# Mutating a minibinder against a putative pterin-4-alpha-carbinolamine dehydratase

The target was a putative pterin-4-alpha-carbinolamine dehydratase.

Target sequence: MADPKQTLTPEQIADAGLTGWHQEDETLTARFDTGDFATGLAFVNRVGLSAEAANHHPEILLTYPEVTVTLSSHDVGGVTSRDLALAGTVSAHAEELGVTIAAD

Starting binder sequence: SHYSVNGLEVEYNVEPPPGPGPFGEKELPVEMVIRYPPDEAFADASPEERKRIAAEFMALLLKAQADMLKAIDALLKASQ

Backbone model:
């Protein structure tokens, strides 16, 4: 297992191959086009359940028709393997719901 | 509207769009922000405590969502 408290370099983050996720300073952020409120809420609820299971939590911004998920490891002030793992799970939730992750 | 429990903060804002109605869901400016406490806030919590906190967090999310949906519905009905 990768050290969950080690801050990752931009190269390490890019090597994770997380399509649609972008590093911005000390965060890892993705935007999801959910299409309607019902799908957006279902997506948010799945993310919340996974965050609780992982004991690692994002910031979530829901606006119609978009959900933005922002991850950071505040204890170390950067992006860690915890953020990468949860980002992968969040992307899987989007795929299951037919939610498109924004290219940017 | 603002909701909080154990450091979880949820806010939503729903306003009618500018101009005369009617308007649909796609024109309604809605925002919900969900901010969790830092992971270390519960570093010493037992597995049972973590389950209780998790249930409280999910209940707050569902409550805020239900209230927001009621507010959206009221605005859409009033726009008719």

All structures here were computed, and every effect on binding is a prediction drawn from them, not a measurement.

## 1. p.Tyr36Val

Tyr36, in a binder loop, rested against the target's His57 and Pro58. Valine in its place was strongly disfavored by the calculation, and the starting design remained the incumbent. The variant could not be placed reliably on the target. A short, branched side chain probably could not fill the space the ring had occupied.

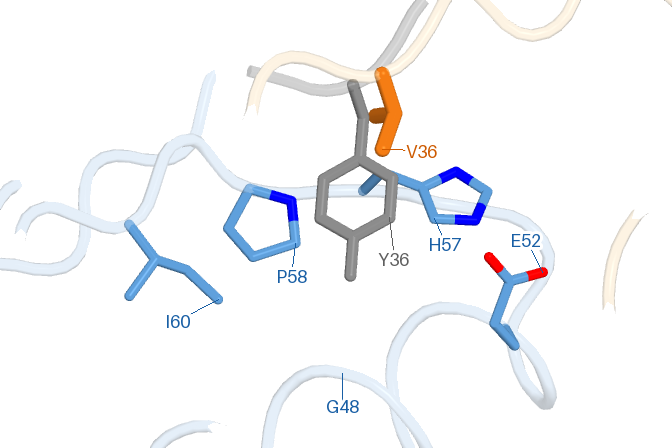
Close-up of p.Tyr36Val, with the old side chain gray, the new one orange, and target residues including His57 and Pro58 blue. These views use one predicted model apiece and draw its polar contacts as dashes; the text counts only contacts that most of the models share.

## 2. p.Glu25Ile

The binder's loop residue Glu25 touched target Phe37 and hydrogen-bonded to its backbone. The isoleucine variant was superior by the score and became the incumbent. Ile25 gave up the hydrogen bond but met both Phe37 and Tyr64 of the target, while binder Met32 settled against target Leu62. The added nonpolar contact at either site may have helped.

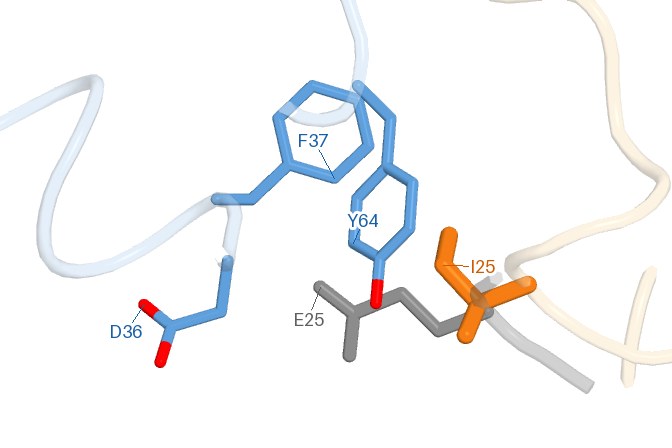
The p.Glu25Ile site beside target Asp36, Phe37 and Tyr64.

## 3. p.Ile25Asp + p.Glu40Asp

Binder Ile25 lay against target Phe37 and Tyr64, while Glu40, in another binder loop, sat near the like-charged target Asp75. Together the mutations were predicted to be neutral, and neither was kept. Asp25 made no lasting contact, and Asp40 only grazed Asp75. Binder Glu27 and Leu28 replaced Lys26 against target Tyr64, so the loop may have compensated by rearranging.

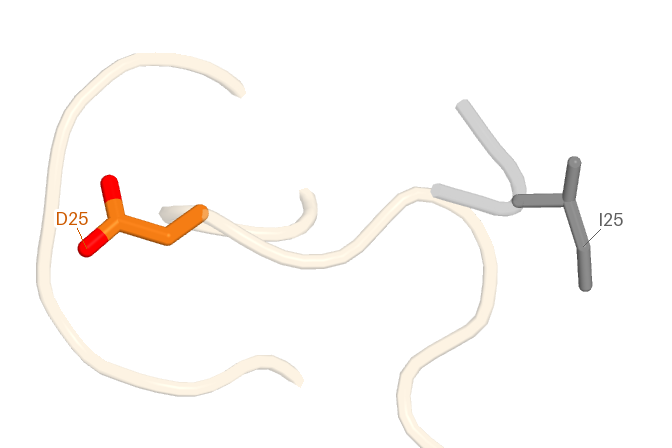
The p.Ile25Asp site, with the old binder superimposed on the new pose and no target residue near enough to draw.

## 4. p.Glu40Phe

This mutation removed the binder's negative charge beside target Asp75. It was predicted to be deleterious and was discarded. Phe40 hardly reached Asp75, although binder Asp39 gained a hydrogen bond to target His57. An aromatic ring with little to lie against may have cost more than any relief of repulsion returned.

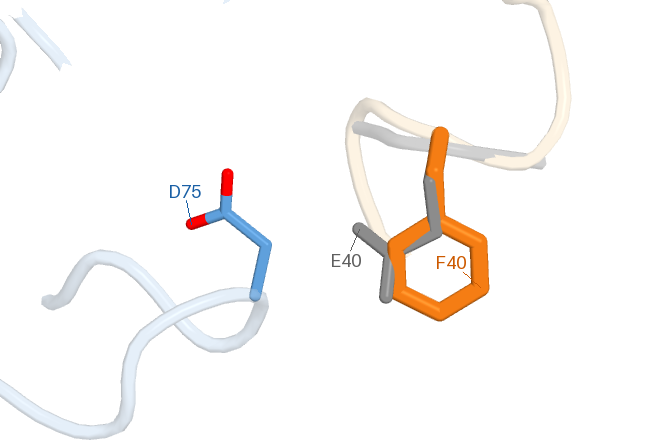
The p.Glu40Phe site with target Asp75.

## 5. p.Tyr36Trp

A larger ring replaced the binder tyrosine that contacted target His57 and Pro58. The calculation had no clear preference, so Tyr36 stayed. Trp36 kept both partners, reached target Gly48 and Ile60, and hydrogen-bonded to target Glu52. The site apparently accommodated another large aromatic, but the extra contacts brought no evident gain.

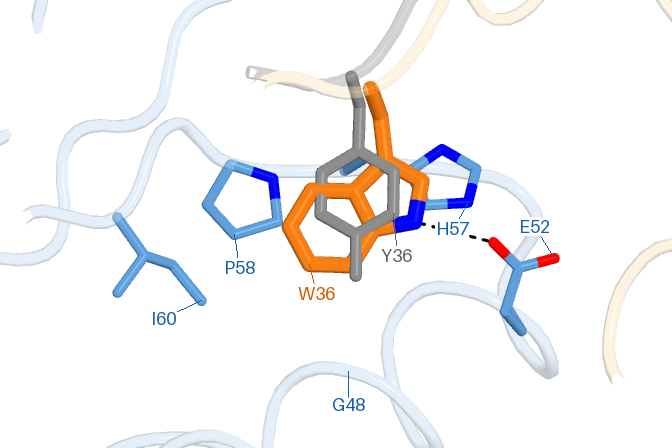
The p.Tyr36Trp site among target Gly48, Glu52, His57, Pro58 and Ile60.

## 6. p.Pro29Ile + p.Val30Leu

In the binder's third strand, Pro29 had no consistent target partner, and Val30 touched target Phe37. The calculation favored the pair, and both mutations entered the incumbent. Leu30 spanned target Phe37 and Tyr64, binder Leu69 also reached Phe37, and Ile29 remained without a stable partner. Leucine's length may have improved packing, or replacing proline may have regularized the strand; the effects were not separated.

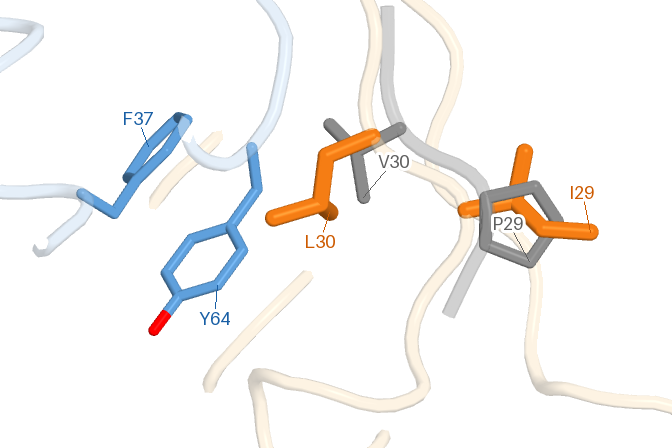
The p.Pro29Ile + p.Val30Leu sites with target Phe37 and Tyr64.

## 7. p.Glu40Leu

Binder Glu40 now lay against target Asp75 despite their shared charge. Leucine was inferior by the score and was dropped. It preserved that contact without the repulsion, so the contacts did not explain the loss.

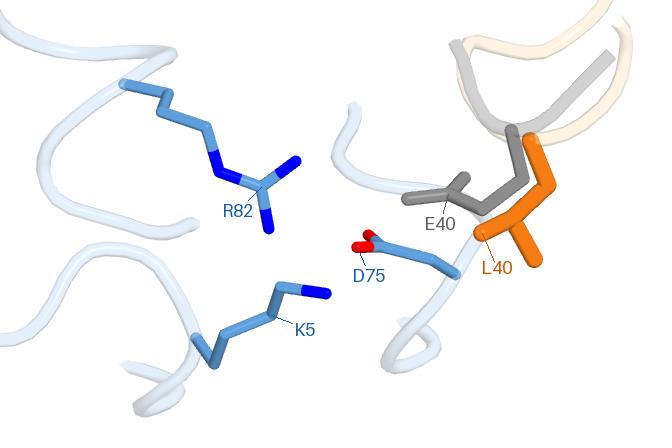
The p.Glu40Leu site near target Lys5, Asp75 and Arg82.

## 8. p.Tyr36His

A smaller, more polar ring took the place of binder Tyr36 against target His57 and Pro58. The calculation disfavored it, and the incumbent stood. His36 still touched His57 but exchanged packing against Pro58 for a hydrogen bond to its backbone. Elsewhere, binder Leu61 met target Val44. These gains probably did not replace tyrosine's broader surface.

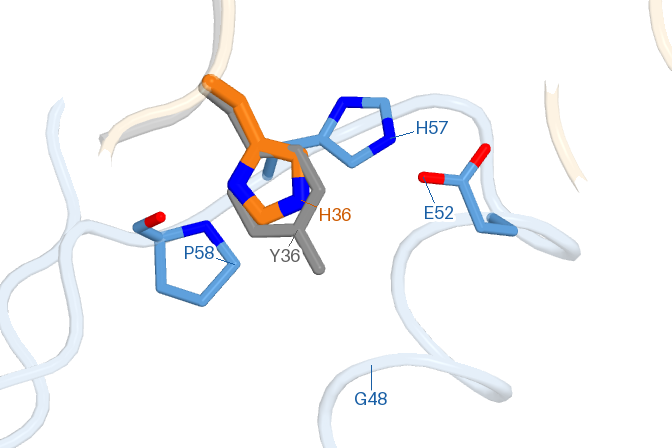
The p.Tyr36His site with target Gly48, Glu52, His57 and Pro58.

## 9. p.Val33Ile + p.Asp39Tyr

The binder's strand residue Val33 only brushed target Glu59, Ile60 and Leu61. Its loop residue Asp39 touched and hydrogen-bonded to target His56 and formed a salt bridge with target Arg82. The variant was predicted to be strongly deleterious and was not retained. Ile33 remained peripheral, while Tyr39 lost the aspartate's interactions and leaned on target Asn55. Losing that polar anchor was the likelier cause, though neither mutation was tried alone.

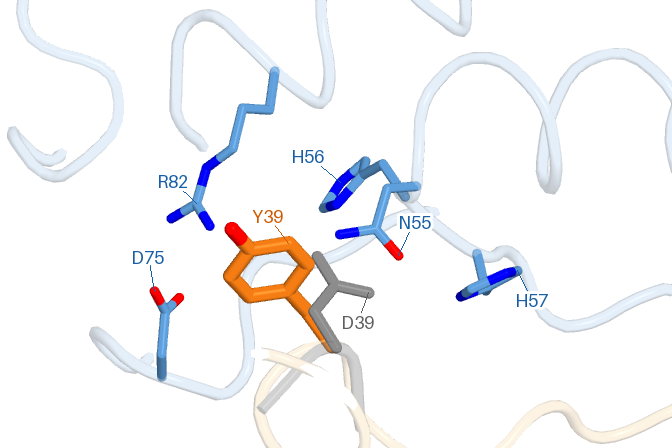
The p.Asp39Tyr site with target residues including Asn55, His56 and Arg82.

## 10. p.Phe57Arg

Phe57, on the binder's helix, held its ring against target Glu52. Arginine was predicted to be beneficial and was carried forward. Arg57 formed a salt bridge with Glu52, although binder Met58 lost contact with target Gly48. A positive side chain plausibly suited this acidic neighbor better than a nonpolar ring had.

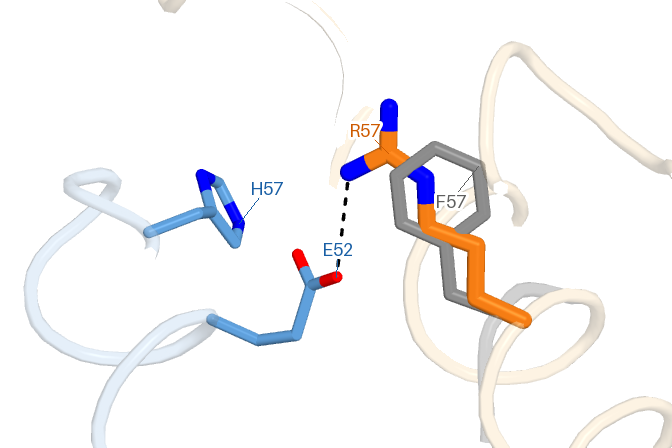
The p.Phe57Arg site beside target Glu52 and His57.

## 11. p.Glu40His

In the new incumbent, binder Glu40 still contacted target Asp75. Histidine was about equal by the score and was not adopted. His40 kept the contact, while binder Asp39 now sat near Asp75, a pairing of like charges that might have offset any benefit.

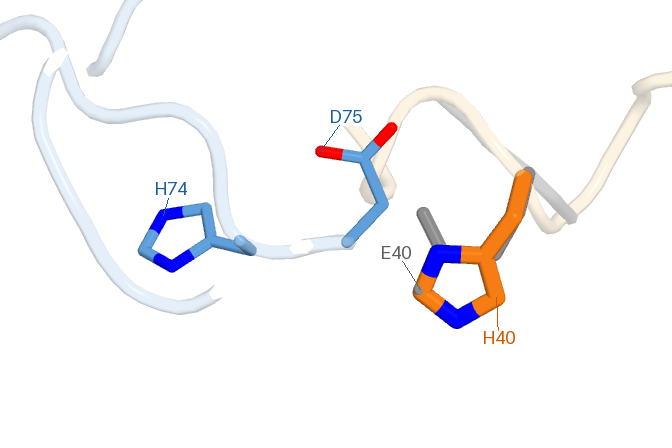
The p.Glu40His site with target His74 and Asp75.

## 12. p.Glu40Met

A flexible, uncharged chain replaced binder Glu40 against target Asp75. The mutation was predicted to be neutral, leaving the incumbent unchanged. Met40 touched target His74 as well as Asp75, which suggested that extra contact here was worth little.

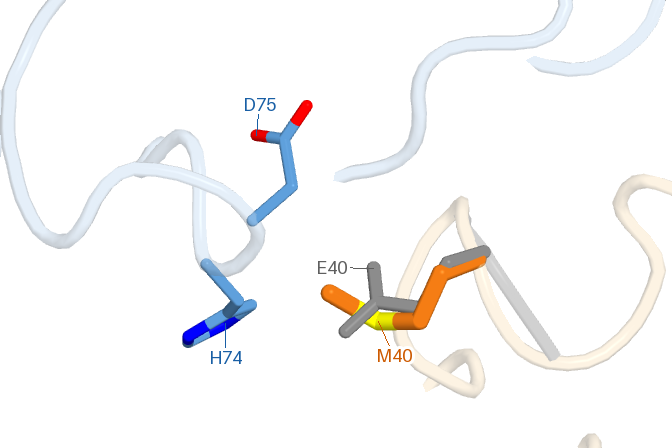
The p.Glu40Met site alongside target His74 and Asp75.

## 13. p.Leu69Val

Leu69, in the binder's helix, lay against target Phe37 and Leu41. The calculation neither favored nor disfavored valine, and leucine was retained. The shorter Val69 scarcely reached either partner, implying that close packing from this position was dispensable.

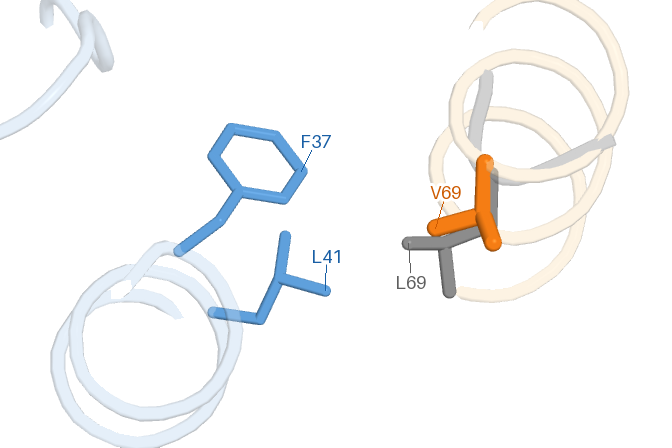
The p.Leu69Val site with target Phe37 and Leu41.

## 14. p.Met32Trp

Met32, in the binder's third strand, engaged target Leu62 through packing and a hydrogen bond between backbones. The tryptophan variant was inferior by the score and was set aside. Trp32 kept both interactions and added target Leu41 and Val44, while binder Ile25 regained a lapsed contact with target Phe37. The bulky ring may have strained the strand pairing, but the contacts alone did not show why it fared worse.

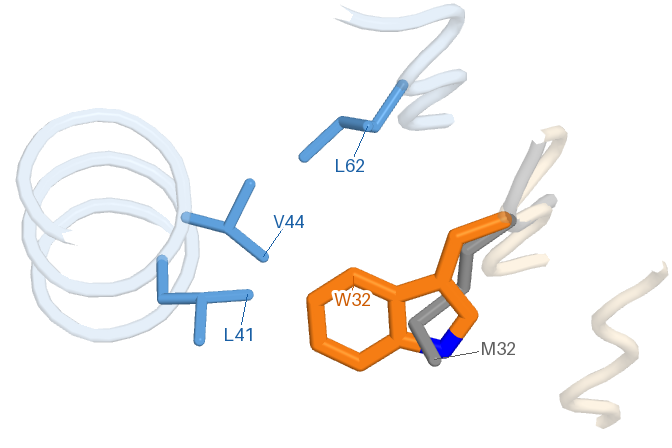
The p.Met32Trp site among target Leu41, Val44 and Leu62.

## 15. p.Met32Phe + p.Ala54Asn

Binder Met32 paired with target Leu62, and the binder's helical Ala54 touched target Glu52. The calculation heavily disfavored this combination, so neither mutation was kept. Both new residues preserved those interactions. Binder Ile25 and Leu30 gained contacts, while binder Glu31 lost its contact with target Leu61. A rigid ring at 32 or crowding at 54 could have contributed, but the cause remained unresolved.

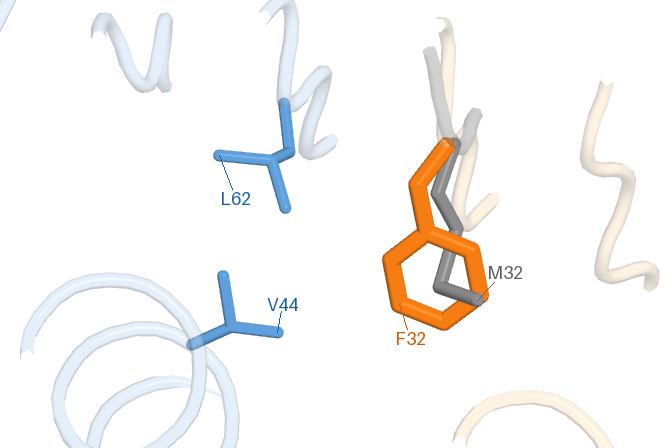
The p.Met32Phe site with target Val44 and Leu62.

## 16. p.Tyr36Arg

A long, positive side chain replaced the binder ring that lay on target His57 and Pro58. This was predicted to be deleterious, and the incumbent held. Arg36 touched target His57 and His74 but left Pro58, and binder Asp39 no longer packed against target His56. Despite contacts gained elsewhere, the result again suggested that a broad ring against Pro58 mattered.

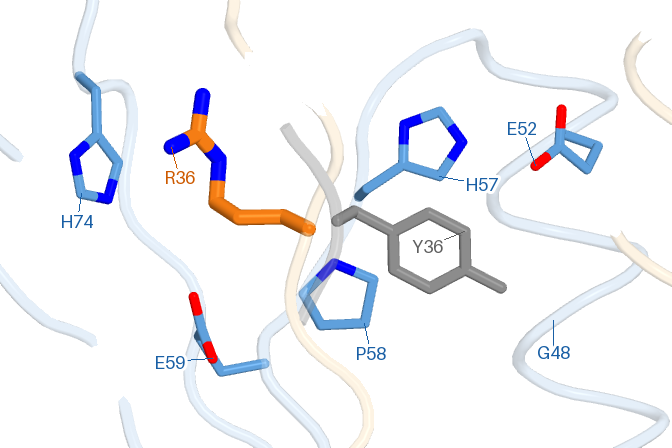
The p.Tyr36Arg site with target residues including His57, Pro58 and His74.

## The final design and what the predictions favored

The best design carried p.Glu25Ile + p.Pro29Ile + p.Val30Leu + p.Phe57Arg. It was far superior to the start by the score, and its interface was modeled with confidence.

Final binder sequence: SHYSVNGLEVEYNVEPPPGPGPFGIKELILEMVIRYPPDEAFADASPEERKRIAAERMALLLKAQADMLKAIDALLKASQ

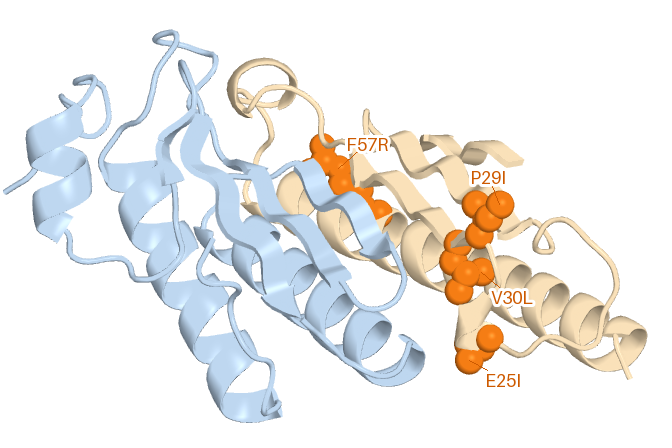
The final complex, with the target pale blue, the binder pale orange, and side chains that differ from the start as orange spheres.

The predictions favored a binder strand paired with the target's: binder Met32 and Ile34 made backbone hydrogen bonds to target Leu62 and Ile60, and binder Arg35 formed a salt bridge with target Glu59. Nonpolar binder residues Leu30, Met68, Leu69 and Ile72 covered target Phe37, with valine tolerated at 69. Binder Ile25 had no steady contact in the final model, so a need for hydrophobicity there was not established.

On the polar side, the predictions favored complementary charges: binder Asp39 against target Arg82, and binder Arg50 and Arg57 against target Glu52. Binder position 36 did best with a large aromatic, tyrosine or tryptophan, against target His57 and Pro58.

In the binder, the calculation argued against valine, histidine or arginine at 36, and against phenylalanine or leucine at 40, where nothing tried improved on glutamate. It also disfavored tryptophan at 32 and, on the evidence of paired mutations only, phenylalanine at 32 and tyrosine at 39.